Q: The target is a protein from Bruchini, described as single domain-containing, and this sequence may be just one domain of it: MGAFVYLLFILATVHFSTAYQEIIPNDPKVNNDPQYHCNTNEKGIGGLANNQTIRIKGDCAEATCKDDKQIIITGCSPVGPPPGCTVLPGDMKKPFPECCFIIACA

The starting design is a 66-residue minibinder: GGLQLLETIKKKDTLYEFYQEDNTLYVLVYKRDKDGEFRLDKIFLFPGPPEEFEYMIDQFIKKFVN

Predicted structure:
Amino acid sequence: MGAFVYLLFILATVHFSTAYQEIIPNDPKVNNDPQYHCNTNEKGIGGLANNQTIRIKGDCAEATCKDDKQIIITGCSPVGPPPGCTVLPGDMKKPFPECCFIIACA
Amino acid sequence: GGLQLLETIKKKDTLYEFYQEDNTLYVLVYKRDKDGEFRLDKIFLFPGPPEEFEYMIDQFIKKFVN
Repeated sequence: MGAFVYLLFILATVHFSTAYQEIIPNDPKVNNDPQYHCNTNEKGIGGLANNQTIRIKGDCAEATCKDDKQIIITGCSPVGPPPGCTVLPGDMKKPFPECCFIIACA
Repeated sequence: GGLQLLETIKKKDTLYEFYQEDNTLYVLVYKRDKDGEFRLDKIFLFPGPPEEFEYMIDQFIKKFVN
């Protein structure tokens, strides 16, 4: 009982970072296919339909095309571990935000 | 309040301005265009308490600048 409860308490103190946002403007010169609402040459995105979300290749982040044609990148916020905590690497095979690094405390 | 400039970094054709407003760190990224003028390219928003901003700037530099 005590060890199991203590282990659950430790797991409950694992905190995910808040997400950061990167705002990329639409570049209509990239593509003129009418199925795409947002377009960019950045990060291998290309074209996105309105409200479409995709995973960024090689990064723990997603890109979403907004109705106002802004492209919002959401990724893992780079926060530091408090004293007594450490940074554990994430798993890039998992979807965002589960691929983000984890702050683990003793 | 308003945006308070914390730091500026210039690397080749890219200029980075770091601003604080309340509990958000903003990074404005400018690129030099064909005319040689810096023009706003993108914006980053990092939510968090101000005491974390110095660490966030350092990590931003490692991930996005270098």

How does it sit?

A: All structures and binding effects discussed here are computed, and none is measured. The binder's fourth strand runs alongside a target strand, with backbone hydrogen bonds from binder I43 to target I23 and from binder L45 to target Q21. Binder F44, F46 and F64 gather around target Y20. From the binder's helix, Y55 lies against the target loop at P78, V79 and G80, and Q59 also meets P78. Binder K42 forms salt bridges with target E22 and E42, as binder K63 does with target D59.

Q: Each mutant is compared with the parent, meaning the best design so far. What does I43V do?

A: It ranks worse. In the parent, I43 hydrogen-bonds through its backbone to target I23. Valine is a methylene smaller and could make the same bond, yet the mutant cannot be placed reliably on the target. The contacts do not explain why.

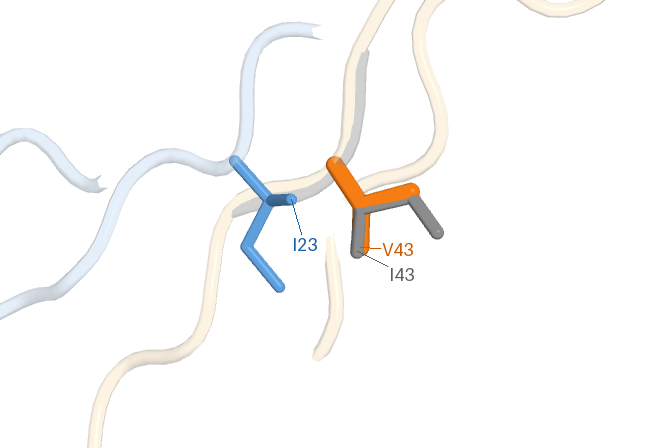
I43V overlaid on the parent's pose near target I23, with the old side chain in gray, the new one in orange and target residues in blue. These views use one predicted model apiece and draw its polar contacts as dashes; the text goes by what most predictions agree on, which may be fewer bonds.

Q: And P47V, in the same strand?

A: This substitution is predicted to be deleterious. P47 only grazes target T18, A19, Y20 and S77, and with valine the binding mode becomes uncertain. Proline restricts the backbone, so its value may lie in shaping the strand more than in touching the target.

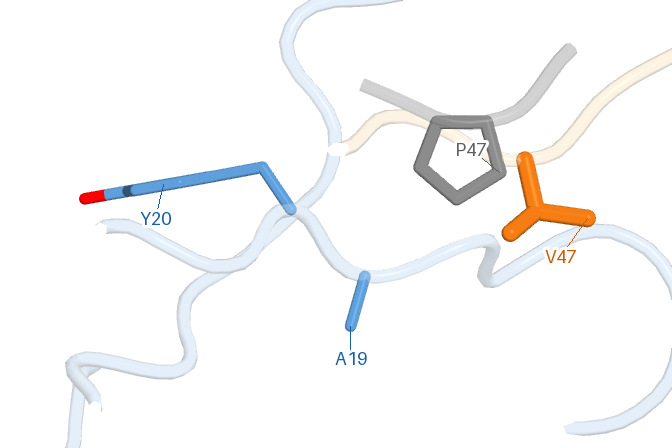
P47V with target A19 and Y20.

Q: What comes of K42M+E52A?

A: Predicted binding is much weaker, and no dependable complex emerges. Methionine keeps much of lysine's length but cannot form its salt bridges with target E22 and E42. Alanine shortens E52, a helix residue that just brushes target V79 and G80. The lost charge at binder position 42 is a plausible cause, though neither substitution is isolated.

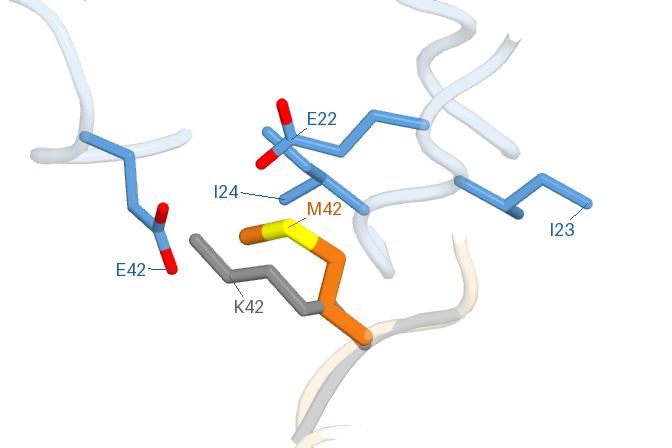
K42M overlaid on the parent's pose, with target E22, I23, I24 and E42.

Q: How does L45F+E52R compare?

A: It is far inferior by the score. L45 bonds to the backbone of target Q21 and rests against target I23, where a rigid phenyl ring may be hard to accommodate. E52R reverses a charge at the edge of the target loop. The mutant's placement is unreliable, and either substitution could be responsible.

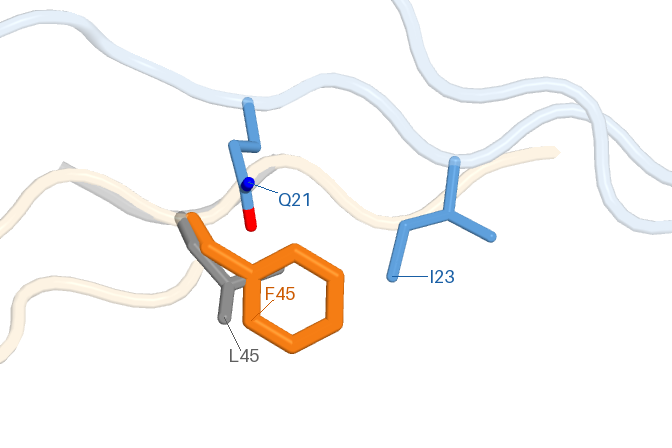
L45F overlaid on the parent's pose, with target Q21 and I23.

Q: What about Y55M, on the helix?

A: It is computed to be unfavorable. Y55 covers target P78, V79 and G80, and with methionine the prediction settles on no clear arrangement. Aromatic rings sit well against proline and the exposed backbone of glycine, so a flexible chain is probably a poor replacement.

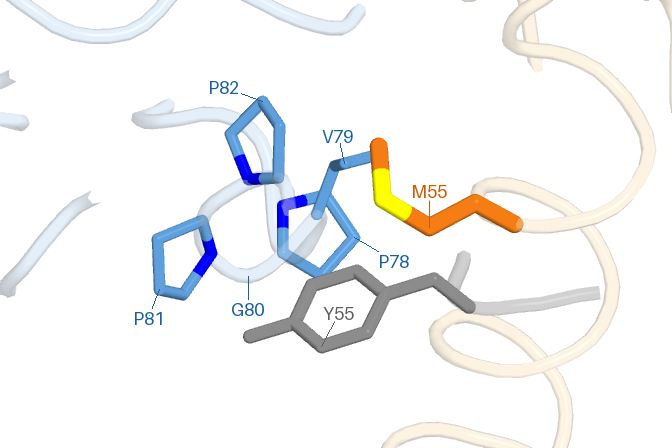
Y55M with target P78, V79, G80, P81 and P82.

Q: How does L45I fare?

A: It ranks better and becomes the parent. I45 keeps the backbone hydrogen bond to target Q21 but gives up leucine's contact with target I23, so added packing does not account for the gain. Isoleucine branches at its beta carbon and favors strand geometry, which may steady the pairing.

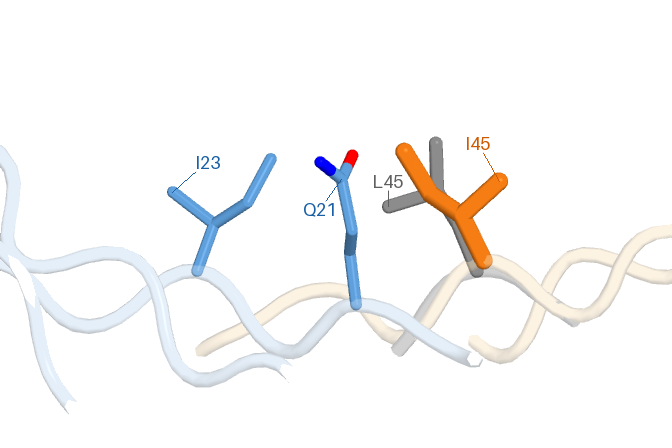
L45I with target Q21 and I23.

Q: With L45I in place, what does P47N+Q59M do?

A: The pair is predicted to be deleterious. P47 lightly touches target A19, Y20 and S77, and Q59 leans on target P78, while the mutant has no trustworthy position. As with P47V, losing proline could loosen the backbone, but methionine also removes a polar group from the helix, and the effects cannot be separated.

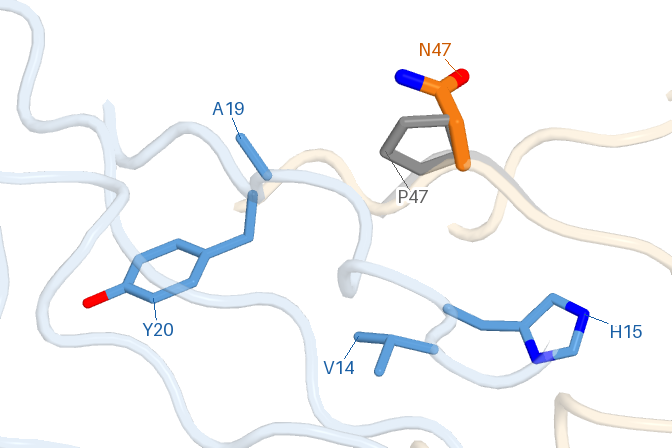
P47N with target V14, H15, A19 and Y20.

Q: What does I43V do in this parent?

A: It is again inferior by the score. This time the complex is well defined: V43 keeps the backbone hydrogen bond to target I23 and also nestles against that residue. An added contact evidently need not improve a design, and the reason for the decline is unclear.

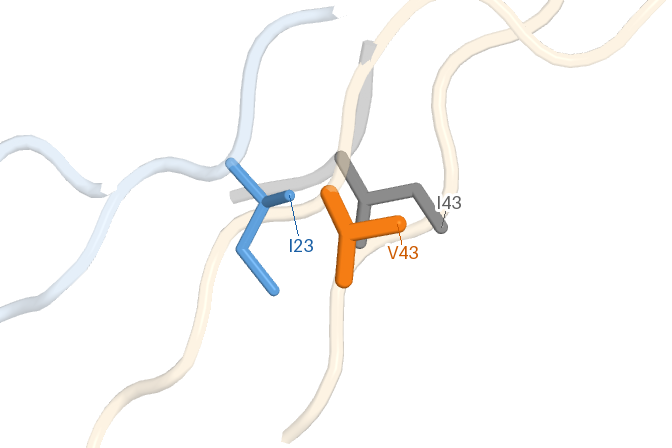
I43V with target I23.

Q: How about F44W+Y55F?

A: This mutant ranks far worse, with no credible docking. In the parent, F44 lies against target Y20 and E22, and Y55 against target P78, V79 and G80. Tryptophan may be too large for the first site, while phenylalanine removes the hydroxyl at the second. The pair does not reveal which matters, but keeping both positions aromatic is not enough.

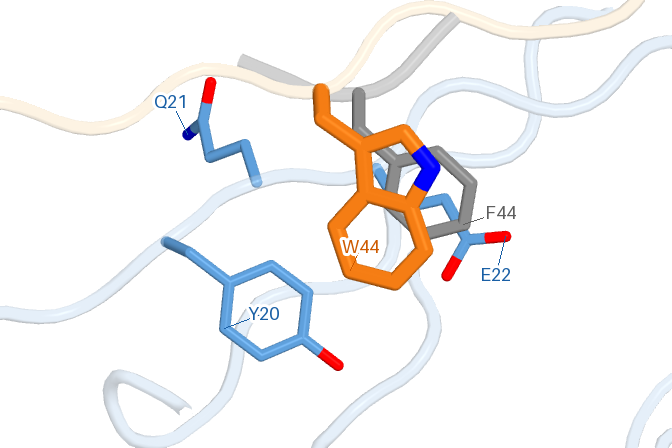
F44W with target Y20, Q21 and E22.

Q: And F44M alone?

A: Predicted binding is far weaker, and the binder's placement becomes doubtful. Methionine is hydrophobic, but it lacks the flat face that F44 offers to target Y20 and E22. This suggests that the site depends on shape as well as on a nonpolar surface.

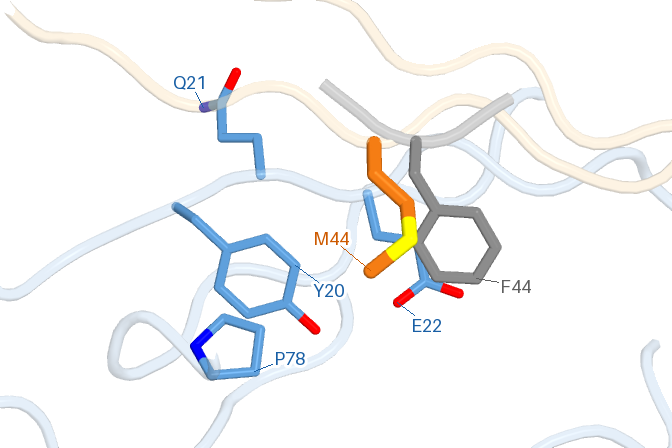
F44M with target Y20, Q21, E22 and P78.

Q: What happens with Q59E?

A: It is computed to be favorable and is carried forward with L45I. Glutamate has nearly the shape of glutamine and stays against target P78, while elsewhere binder K42 gains contact with target I24. The new charge forms no salt bridge with the target. It might stabilize the helix by pairing with binder K63, one turn away, but that is conjecture.

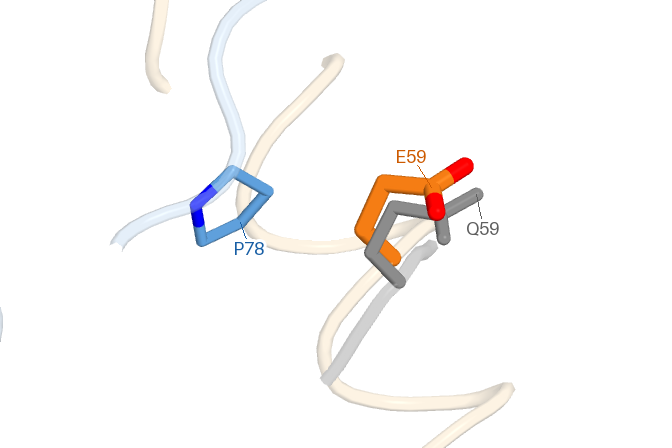
Q59E with target P78.

Q: What is the effect of M56F?

A: It is predicted to be strongly deleterious. M56 makes only glancing contact with target S77 and P78, yet phenylalanine leaves the complex poorly defined. A bulky ring may crowd that loop or disturb the binder's own packing. Light contact does not necessarily mean spare room.

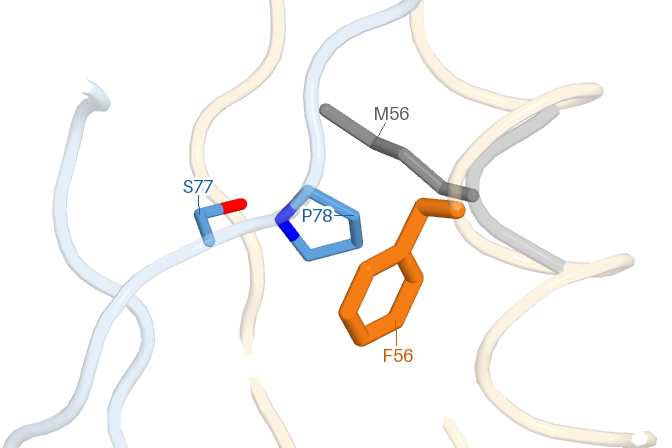
M56F overlaid on the parent's pose, with target S77 and P78.

Q: Where does F44Y rank?

A: It ranks far worse. Tyrosine adds only a hydroxyl to the ring that meets target Y20 and E22, but no convincing bound arrangement remains. There may be no space or hydrogen-bond partner for that group. Together with the methionine and tryptophan mutants, this points to a site closely fitted to phenylalanine.

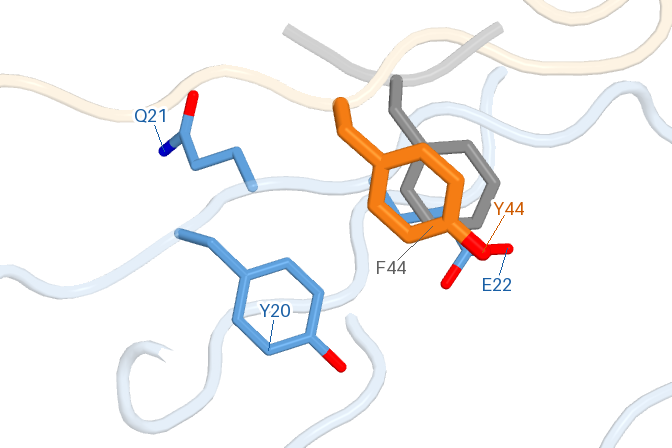
F44Y with target Y20, Q21 and E22.

Q: And Y55V?

A: It is computed to be highly unfavorable. In this parent Y55 spans target P78, V79, G80 and P81, whereas the valine mutant cannot be positioned with any assurance. Valine is probably too short to cover that stretch, and it also suits a helix poorly. Like Y55M, it suggests that the loop needs tyrosine's broad side chain.

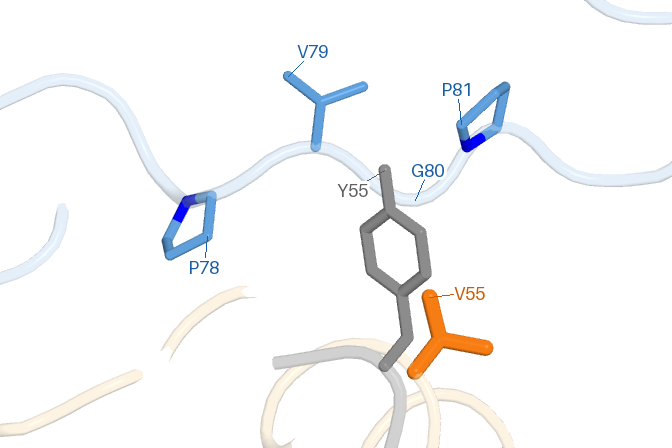
Y55V with target P78, V79, G80 and P81.

Q: What does K42R+I43V give?

A: Predicted binding is stronger, and both substitutions join the parent. R42 retains lysine's salt bridges with target E22 and E42 and its packing against target E22 and I24, and it extends to target P25. V43 preserves the backbone bond to target I23. Binder D41 is no longer close to the like-charged target E42, although R42 now sits near the positive target K43.

Since I43V alone ranks worse in both earlier parents, arginine and its broad charged tip probably supply the gain. K42R is not tested alone, however, so the two may depend on each other.

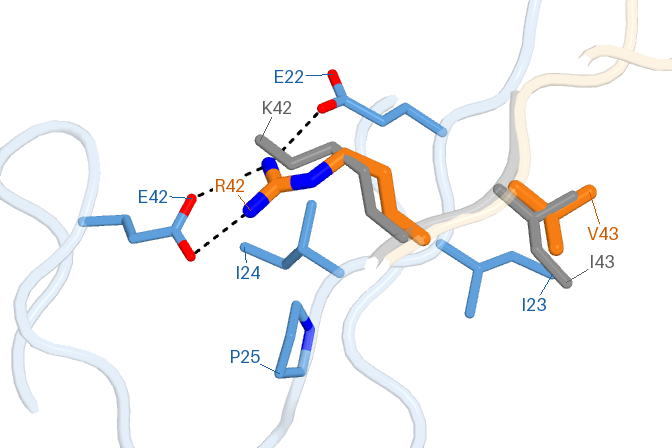
K42R+I43V with target E22, I23, I24, P25 and E42.

Q: How does L40Y+E52Q turn out?

A: It is superior by the score and becomes the parent. Where E52 only skims target G80, Q52 hydrogen-bonds to that residue's backbone and rests against target V79. Glutamine's amide can both donate and accept hydrogen bonds, which suits an exposed loop backbone. Binder V43 also gains packing against target I23. Neither leucine nor tyrosine at binder position 40 contacts the target consistently, so Q52 is the more visible explanation, but an indirect contribution from Y40 remains possible.

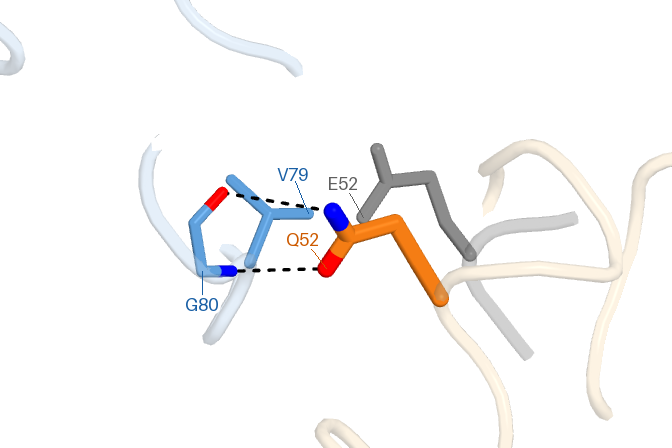
E52Q with target V79 and G80.

Q: What about V43A?

A: It is predicted to be neutral, and the parent keeps valine. A43 loses the side-chain contact with target I23 but holds the backbone hydrogen bond. In this parent, then, the position seems to contribute mainly through its backbone.

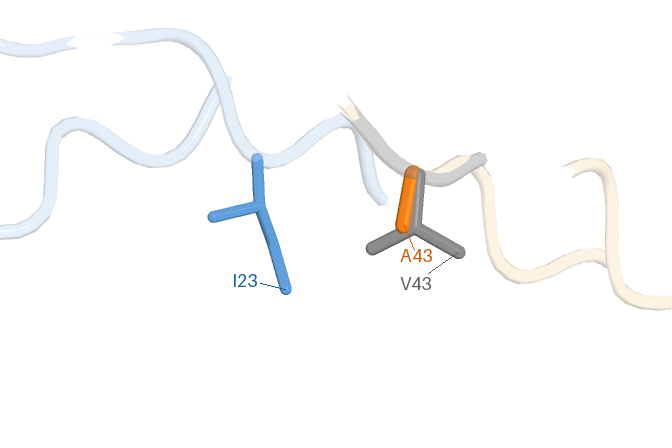
V43A with target I23.

Q: Which design is best overall?

A: The one carrying L40Y+K42R+I43V+L45I+E52Q+Q59E. It ranks far better than the starting design, and its interface is predicted with confidence.

Its sequence is: GGLQLLETIKKKDTLYEFYQEDNTLYVLVYKRDKDGEFRYDRVFIFPGPPEQFEYMIDEFIKKFVN

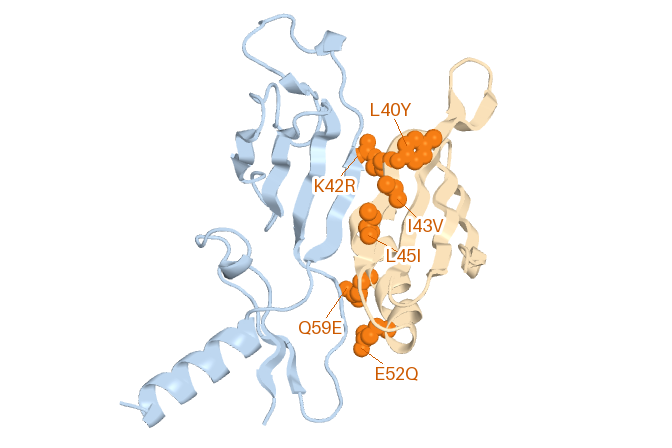
The whole final complex, with the target in pale blue, the binder in pale orange and side chains that differ from the start as orange spheres.

Q: What does this target want from a binder?

A: The predictions favor a strand paired with target Q21 and I23 through the backbone of binder positions 45 and 43. Isoleucine is preferred to leucine at 45. The side chain at 43 depends on context: isoleucine outranks valine in the earlier parents, while valine and alanine are comparable in the last. Binder position 42 appears to need a long, positive side chain for target E22 and E42, with arginine in the best design. Around target Y20, the favored arrangement keeps binder F44, F46 and F64, though only F44 is probed by substitution.

For the target loop from P78 to G80, the predictions favor tyrosine at binder position 55 and glutamate at 59, along with a glutamine at 52 that can bond to the loop's backbone. Binder K63 retains its salt bridge with target D59.

They argue against replacing binder F44 or Y55, even with similar residues, against removing binder P47, and against a bulky ring at binder position 56. Removing the charge at binder position 42 or putting a ring at 45 also looks risky, although that evidence comes only from paired substitutions.